Researcher: What surface does the binder cover on this target, a LytTr DNA-binding domain-containing protein from Arcicella?

The target sequence is MNLQPLRPAPFGNFTVKVINLLGKKYLLVPDQAKMRRVLLKDIVRLEGVRNYTLIHLTNGEVMISSRTLKVYDYVLEGADFLRIHKAHLINMKCLHRYEAEGMFAVMQNKDKISISRRKRKDFQDRIAIK

The starting binder, a 67-residue minibinder, is GLAEYQRRTRDFEAIERRHRRPIARMASAGRSRLARRRLRRLARQVHGLRRELWRDYLASVRRAAAQ

Backbone model:
Amino acid sequence: MNLQPLRPAPFGNFTVKVINLLGKKYLLVPDQAKMRRVLLKDIVRLEGVRNYTLIHLTNGEVMISSRTLKVYDYVLEGADFLRIHKAHLINMKCLHRYEAEGMFAVMQNKDKISISRRKRKDFQDRIAIK
Amino acid sequence: GLAEYQRRTRDFEAIERRHRRPIARMASAGRSRLARRRLRRLARQVHGLRRELWRDYLASVRRAAAQ
Repeated sequence: MNLQPLRPAPFGNFTVKVINLLGKKYLLVPDQAKMRRVLLKDIVRLEGVRNYTLIHLTNGEVMISSRTLKVYDYVLEGADFLRIHKAHLINMKCLHRYEAEGMFAVMQNKDKISISRRKRKDFQDRIAIK
Repeated sequence: GLAEYQRRTRDFEAIERRHRRPIARMASAGRSRLARRRLRRLARQVHGLRRELWRDYLASVRRAAAQ
């Protein structure tokens, strides 16, 4: 069920997507009636909270998006991001280490992110290739 | 509908409060210029989200009235 009608004029034509610009990949995210370009390498992780998505940046800033984590999971497919929990999508390039004893992904910003039971095999396989 | 609008408003207000704490700690740690910049950005994000939620609510009211 889609309860969202046509996007409003201030946010018209705002589709979250990844673009290549001068050899760099950016996520386009709506921000105050504009699209903000966010370098993928500057995104540590995305977190789903009550149908909002929090975008955690390397500089400590957190952006708040009205789009769900599922939208970002789709848009970032193939961009070295991995869904490790129903509420967590992490940038594999920002992964610092894996703590097998509690099943945590430790990010470069020191965040410890729980890896759900269902996602453990995928995560373990992915880090073995790196 | 009204219940969904109220719920989403409560949810993002809780998210905003969660984000204000780390920014306040930056000011206490002597990073006042950065903290002020982050607070201004947060305020703008919240303002934009409030308008978005209100627009979505009004659209839902109009859909119900057309049925």

Modeller: Its two helices lie across strands and adjoining loops. The target offers a largely hydrophobic patch of Val49, Tyr52, Leu54, Val62 and Ile64, bordered by polar residues such as Glu47, Arg50, Glu61 and Ser66. All structures and binding outcomes here are predictions from modelled complexes, not measurements.

Researcher: What does E52Q do to the binder?

Modeller: It is predicted to be deleterious. Glu52, on the second helix, hydrogen-bonds to the target's Ser66, whereas the uncharged glutamine finds no lasting partner. That loss may contribute. The starting design remains the current lead.

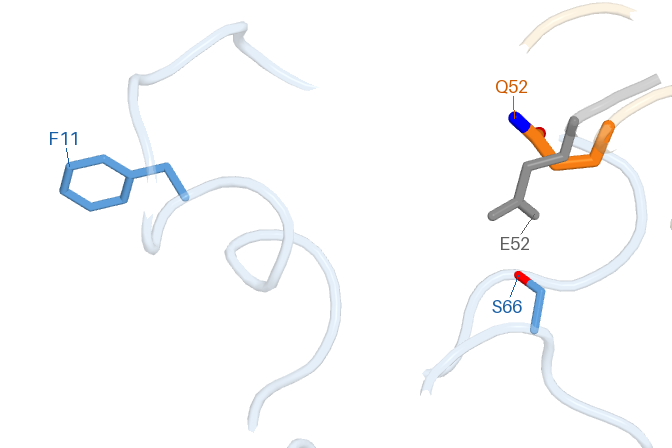
E52Q near the target's Phe11 and Ser66, with the old side chain gray, the new one orange and target residues blue. Each close-up shows one of several predicted models, with close polar atoms joined by dashes; the discussion ignores those that don't recur across predictions.

Researcher: What about G48A with L49Q, on the same helix?

Modeller: The modelled interface deteriorates sharply, and the binder cannot be placed reliably. Leu49 rests against the target's Ile64 and Ser66, while Gly48 has no regular contact. A polar glutamine may suit that spot poorly, or alanine may crowd it. Neither is kept.

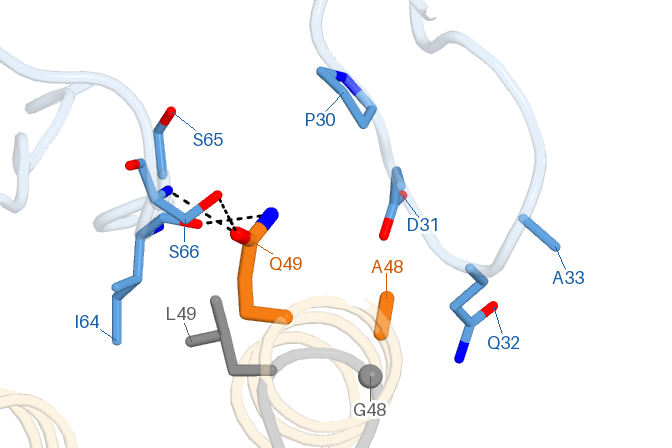
G48A and L49Q with the target's Pro30 to Ala33 and Ile64 to Ser66.

Researcher: And D11Y with R63L?

Modeller: These are predicted to destabilize the complex severely, leaving no trustworthy placement. Asp11, on the first helix, forms a salt bridge with the target's Arg50, which tyrosine cannot do. The binder's Arg63 lies outside the interface, but its replacement could also matter.

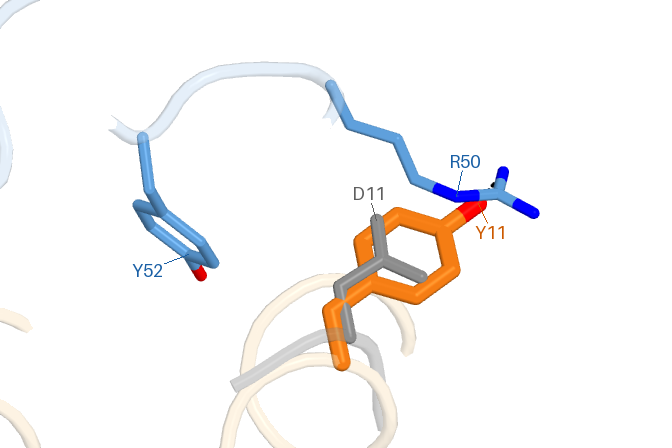
D11Y beside the target's Arg50 and Tyr52.

Researcher: How does F12L fare?

Modeller: It is predicted to be strongly beneficial and becomes the current lead. Both side chains lean on the target's Tyr52 from the first helix, and the binder's Arg38 gains a hydrogen bond to the backbone of the target's Gly60. The smaller leucine may let the helices seat better, though the contacts hardly explain so large a gain.

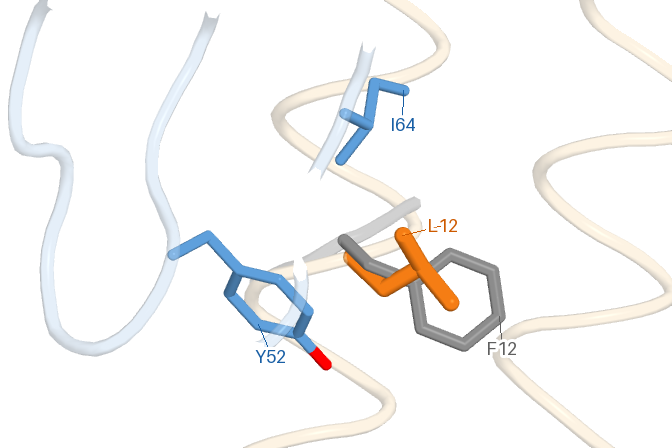
F12L with the target's Tyr52 and Ile64.

Researcher: What happens with L49Y and E52S?

Modeller: The modelled interface deteriorates, so the current lead stays. Tyr49 covers the target's Ile64 to Ser66 and adds backbone hydrogen bonds that leucine cannot make. But Ser52 lacks glutamate's bond to the target's Ser66 and the salt bridge it now makes with Arg67. The binder's Arg8 also releases that serine's backbone. New contacts at one position need not mean a better complex.

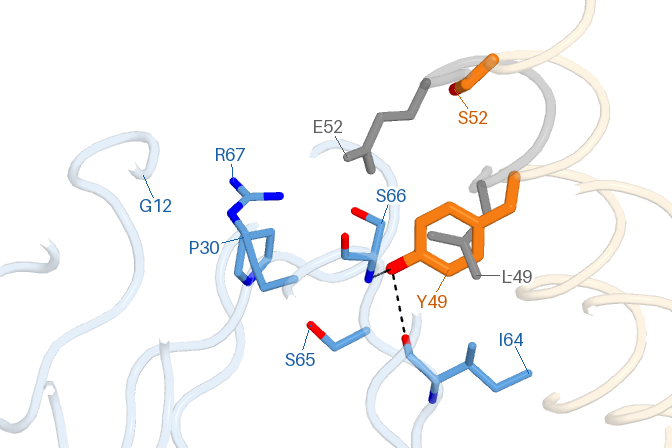
L49Y and E52S with the target's Gly12, Pro30 and Ile64 to Arg67.

Researcher: What do R44K and R55F do?

Modeller: Together they are predicted to be neutral and are not adopted. Lys44, like the arginine, only grazes the target's Gln32. Phe55 meets the target's Phe11 where arginine had no partner, but this peripheral aromatic contact brings no evident gain.

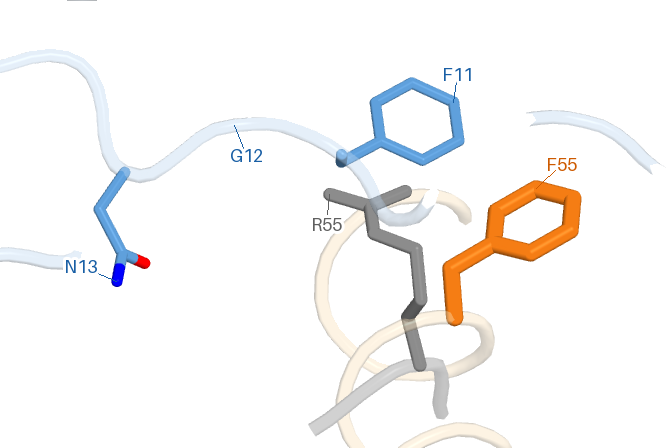
R55F near the target's Phe11, Gly12 and Asn13.

Researcher: And L12M with R38V?

Modeller: The pair is predicted to destabilize the complex and is dropped. Met12 still lies against the target's Tyr52. Val38 keeps arginine's contact with the target's Glu61 but cannot hydrogen-bond to the backbone of Asn59 and Gly60. The binder shifts, and its Gln45 loses a bond to the target's Val62. Either mutation could be responsible.

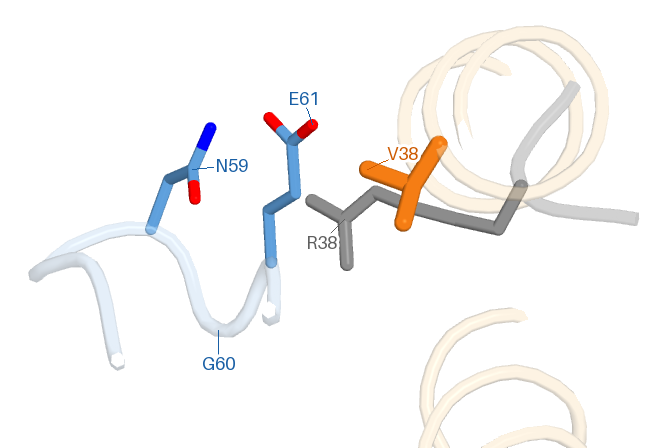
R38V beside the target's Asn59, Gly60 and Glu61.

Researcher: What about E52V?

Modeller: The predicted effect is neutral, leaving the current lead in place. Valine gives up the bonds to the target's Ser66 and Arg67, so these appear dispensable. The contacts do not explain why valine is tolerated here while glutamine, in the starting design, is not.

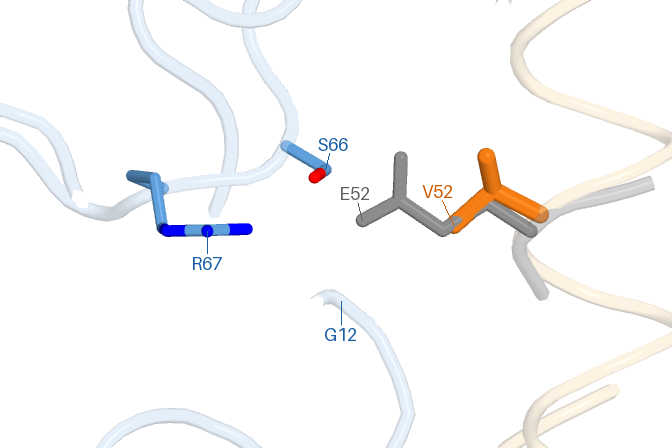
E52V with the target's Gly12, Ser66 and Arg67.

Researcher: How do D11E and L49D compare?

Modeller: They are predicted to be highly deleterious. Glu11 loses aspartate's hold on the target's Arg50 and Tyr52, and Asp49 loses leucine's on Ile64 and Ser66. The binder moves, pulling its Ile15 and His19 off the target's Ile64 and Val62, respectively. Placing a charge against a hydrophobic surface is a plausible cause, though the longer acid at position 11 may contribute.

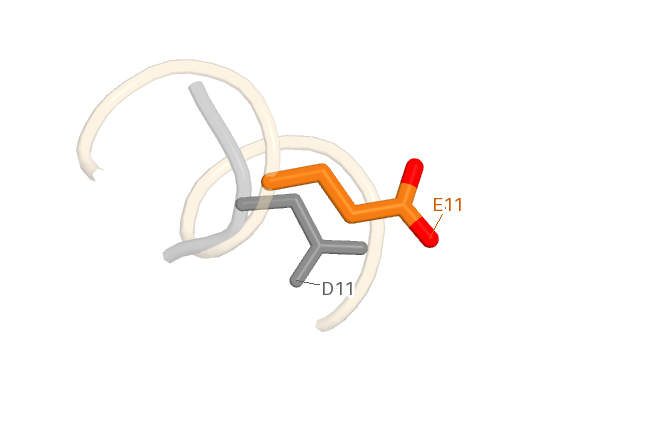
D11E, with the old binder overlaid on the new pose and no target residue near enough to draw.

Researcher: What of R44Y with L53D?

Modeller: The modelled interface deteriorates drastically, and no dependable binding arrangement emerges. Arg44 only brushes the target's Gln32, and Leu53 its Tyr52, so lost contacts explain little. Aspartate favors helices much less than leucine and might disturb the binder itself, but its effect is not isolated.

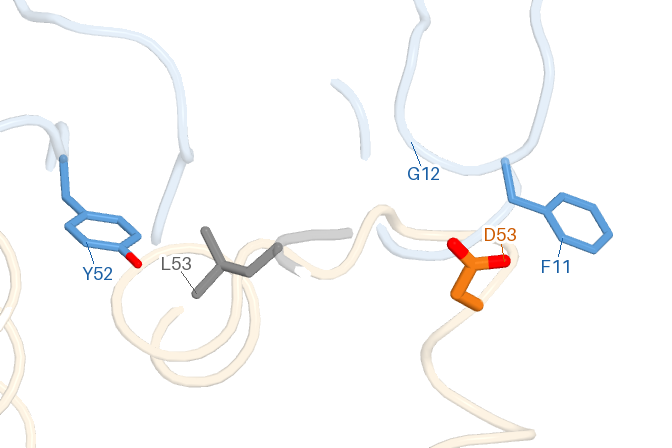
L53D, overlaid on the earlier design's pose, with the target's Phe11, Gly12 and Tyr52.

Researcher: And L12I with R38K?

Modeller: This variant is predicted to be neutral and does not replace the current lead. The binder sits differently, with Ile12 off the target's Tyr52 and Lys38 away from Asn59 to Glu61. With that change of pose, the tie does not show that these similar side chains are interchangeable.

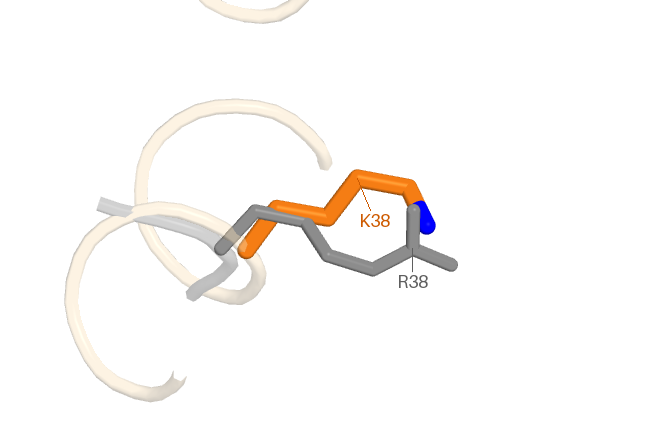
R38K, with the old binder overlaid on the new pose and no target residue near enough to draw.

Researcher: What does R8F do on the first helix?

Modeller: It is predicted to destabilize the complex. The binder's main-chain hydrogen bond to the target's Tyr52 survives, and the ring contacts the target's Arg7, Asn51 and Tyr52. However, arginine's bond to the Ser66 backbone disappears, as does the salt bridge from the binder's Glu52. This polar edge may suit a flexible hydrogen-bond donor better, and Arg8 stays.

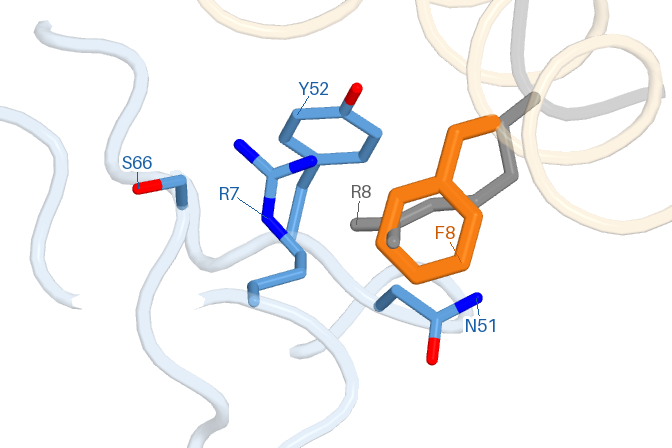
R8F among the target's Arg7, Asn51, Tyr52 and Ser66.

Researcher: What about Q45W with E52Q?

Modeller: The prediction is deleterious, so neither carries forward. Gln45 hydrogen-bonds to the backbone of the target's Val62 and Ile64. Tryptophan contacts Asp31, Met63 and Ile64 there without those bonds, and the binder shifts, taking its Ile15 off Ile64. Gln52 again has no partner, and since that mutation is unfavorable alone, tryptophan's share is uncertain.

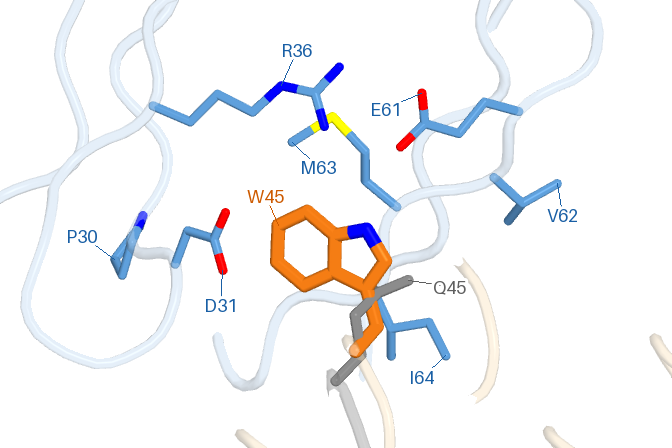
Q45W with the target's Pro30, Asp31, Arg36 and Glu61 to Ile64.

Researcher: How do R7Q and H19L fare?

Modeller: The modelled interface improves, and this variant becomes the current lead. Position 7 only skims the target before and after. His19 touches the target's Leu54 and Val62, whereas Leu19 touches Val62 and Ile64. The binder's Leu12 also reaches Ile64, and its Ile15 reaches Leu54. Better hydrophobic packing may outweigh the loss of Asp11's salt bridge and Arg8's bond to the target's Ser66, though neither mutation can be credited alone.

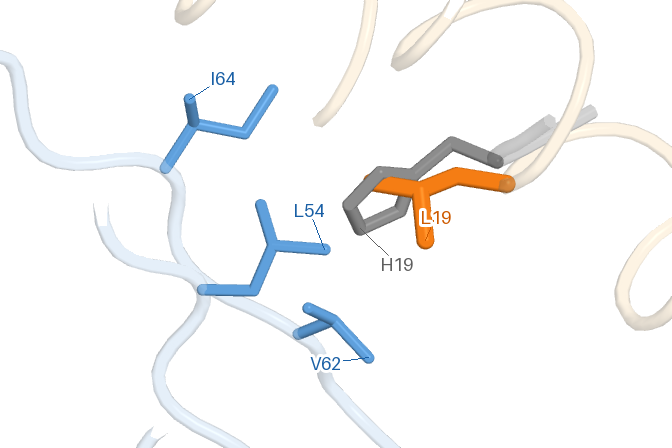
H19L with the target's Leu54, Val62 and Ile64.

Researcher: And R18E with A66R?

Modeller: No clear change is predicted, and the current lead stands. Arg18 pairs with the target's Glu47 but also sits near its Arg45. Glu18 engages neither, so lost attraction and relieved repulsion may cancel. The binder's position 66 stays clear of the target.

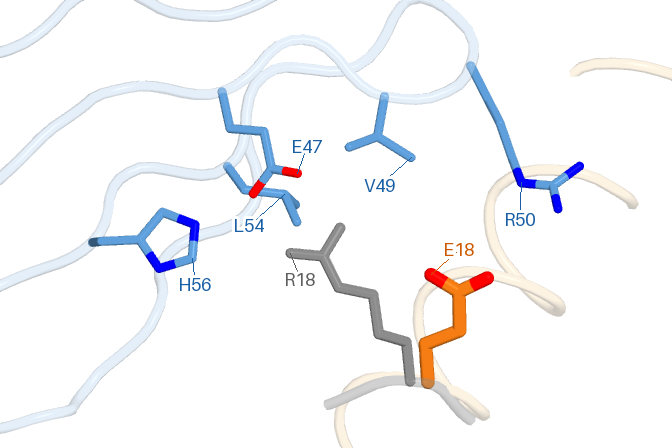
R18E with the target's Glu47, Val49, Arg50, Leu54 and His56.

Researcher: What does V46I do?

Modeller: It is predicted to be neutral and is not retained. Both side chains only just reach the target's Ile64, so the extra carbon appears to add little. The binder's Asp11 regains its salt bridge, while its Leu12 loses touch with Ile64.

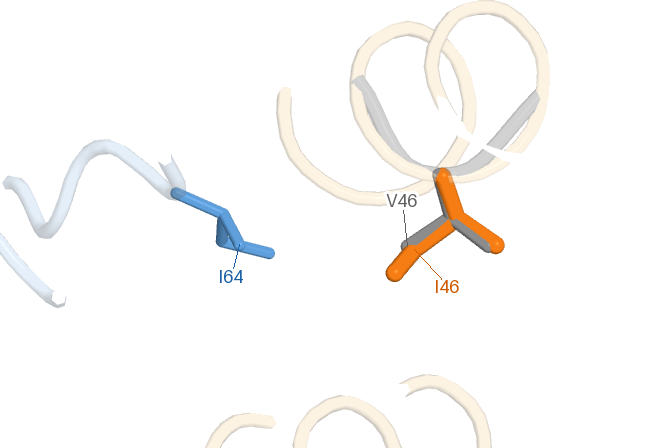
V46I near the target's Ile64.

Researcher: What about Q7A with L42W?

Modeller: These are predicted to destabilize the complex greatly. Ala7 loses a faint contact with the target's Arg50. Trp42 presses on the target's Ile64, which leucine only grazes, while the binder's Gln45 loses its bond to the Val62 backbone. The bulky ring may crowd the interface, though the mutations are not separated.

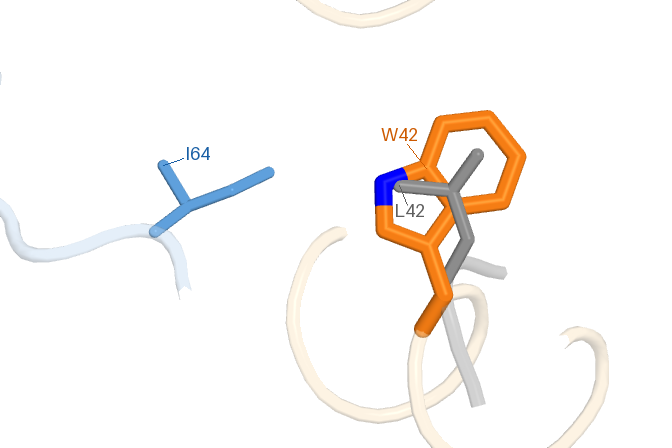
L42W beside the target's Ile64.

Researcher: Which design is best overall, and what does this target want?

Modeller: The best carries R7Q, F12L and H19L, and its confidently modelled interface is predicted to be far better than the starting one.

Its sequence is GLAEYQQRTRDLEAIERRLRRPIARMASAGRSRLARRRLRRLARQVHGLRRELWRDYLASVRRAAAQ

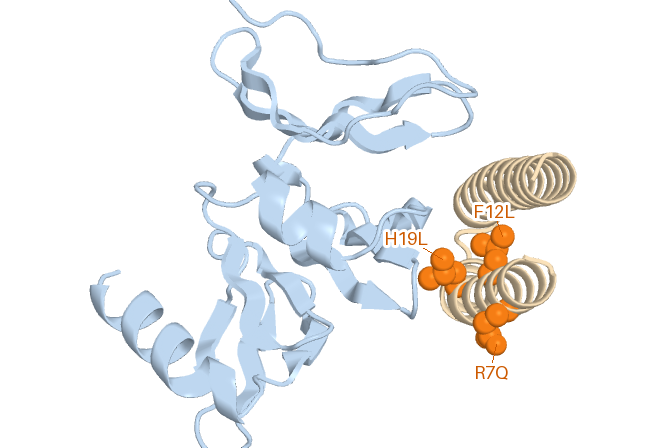
The final complex, with the target pale blue, the binder pale orange and side chains that differ from the start as orange spheres.

Modeller: The predictions favor medium-sized aliphatic side chains at binder positions 12, 15, 19 and 49, covering the target's patch around Tyr52, Val62 and Ile64. Leu12 has the clearest support, while Ile15 is never varied.

Around that patch, they favor keeping hydrogen-bonding side chains: the binder's Arg8 by the target's Asn51, Arg38 at the backbone of Asn59 and Gly60, and Gln45 at the backbone of Val62 and Ile64. The binder's Asp11 lies against the target's Arg50 and Tyr52, and its Arg41 pairs with Glu61, although salt bridges from positions 18 and 52 seem optional.

They disfavor phenylalanine at binder positions 8 and 12, and glutamine at 52. Less certainly, since these come in pairs, they argue against polar residues at 49, replacing Asp11, aspartate at 53 and tryptophan at 42 or 45.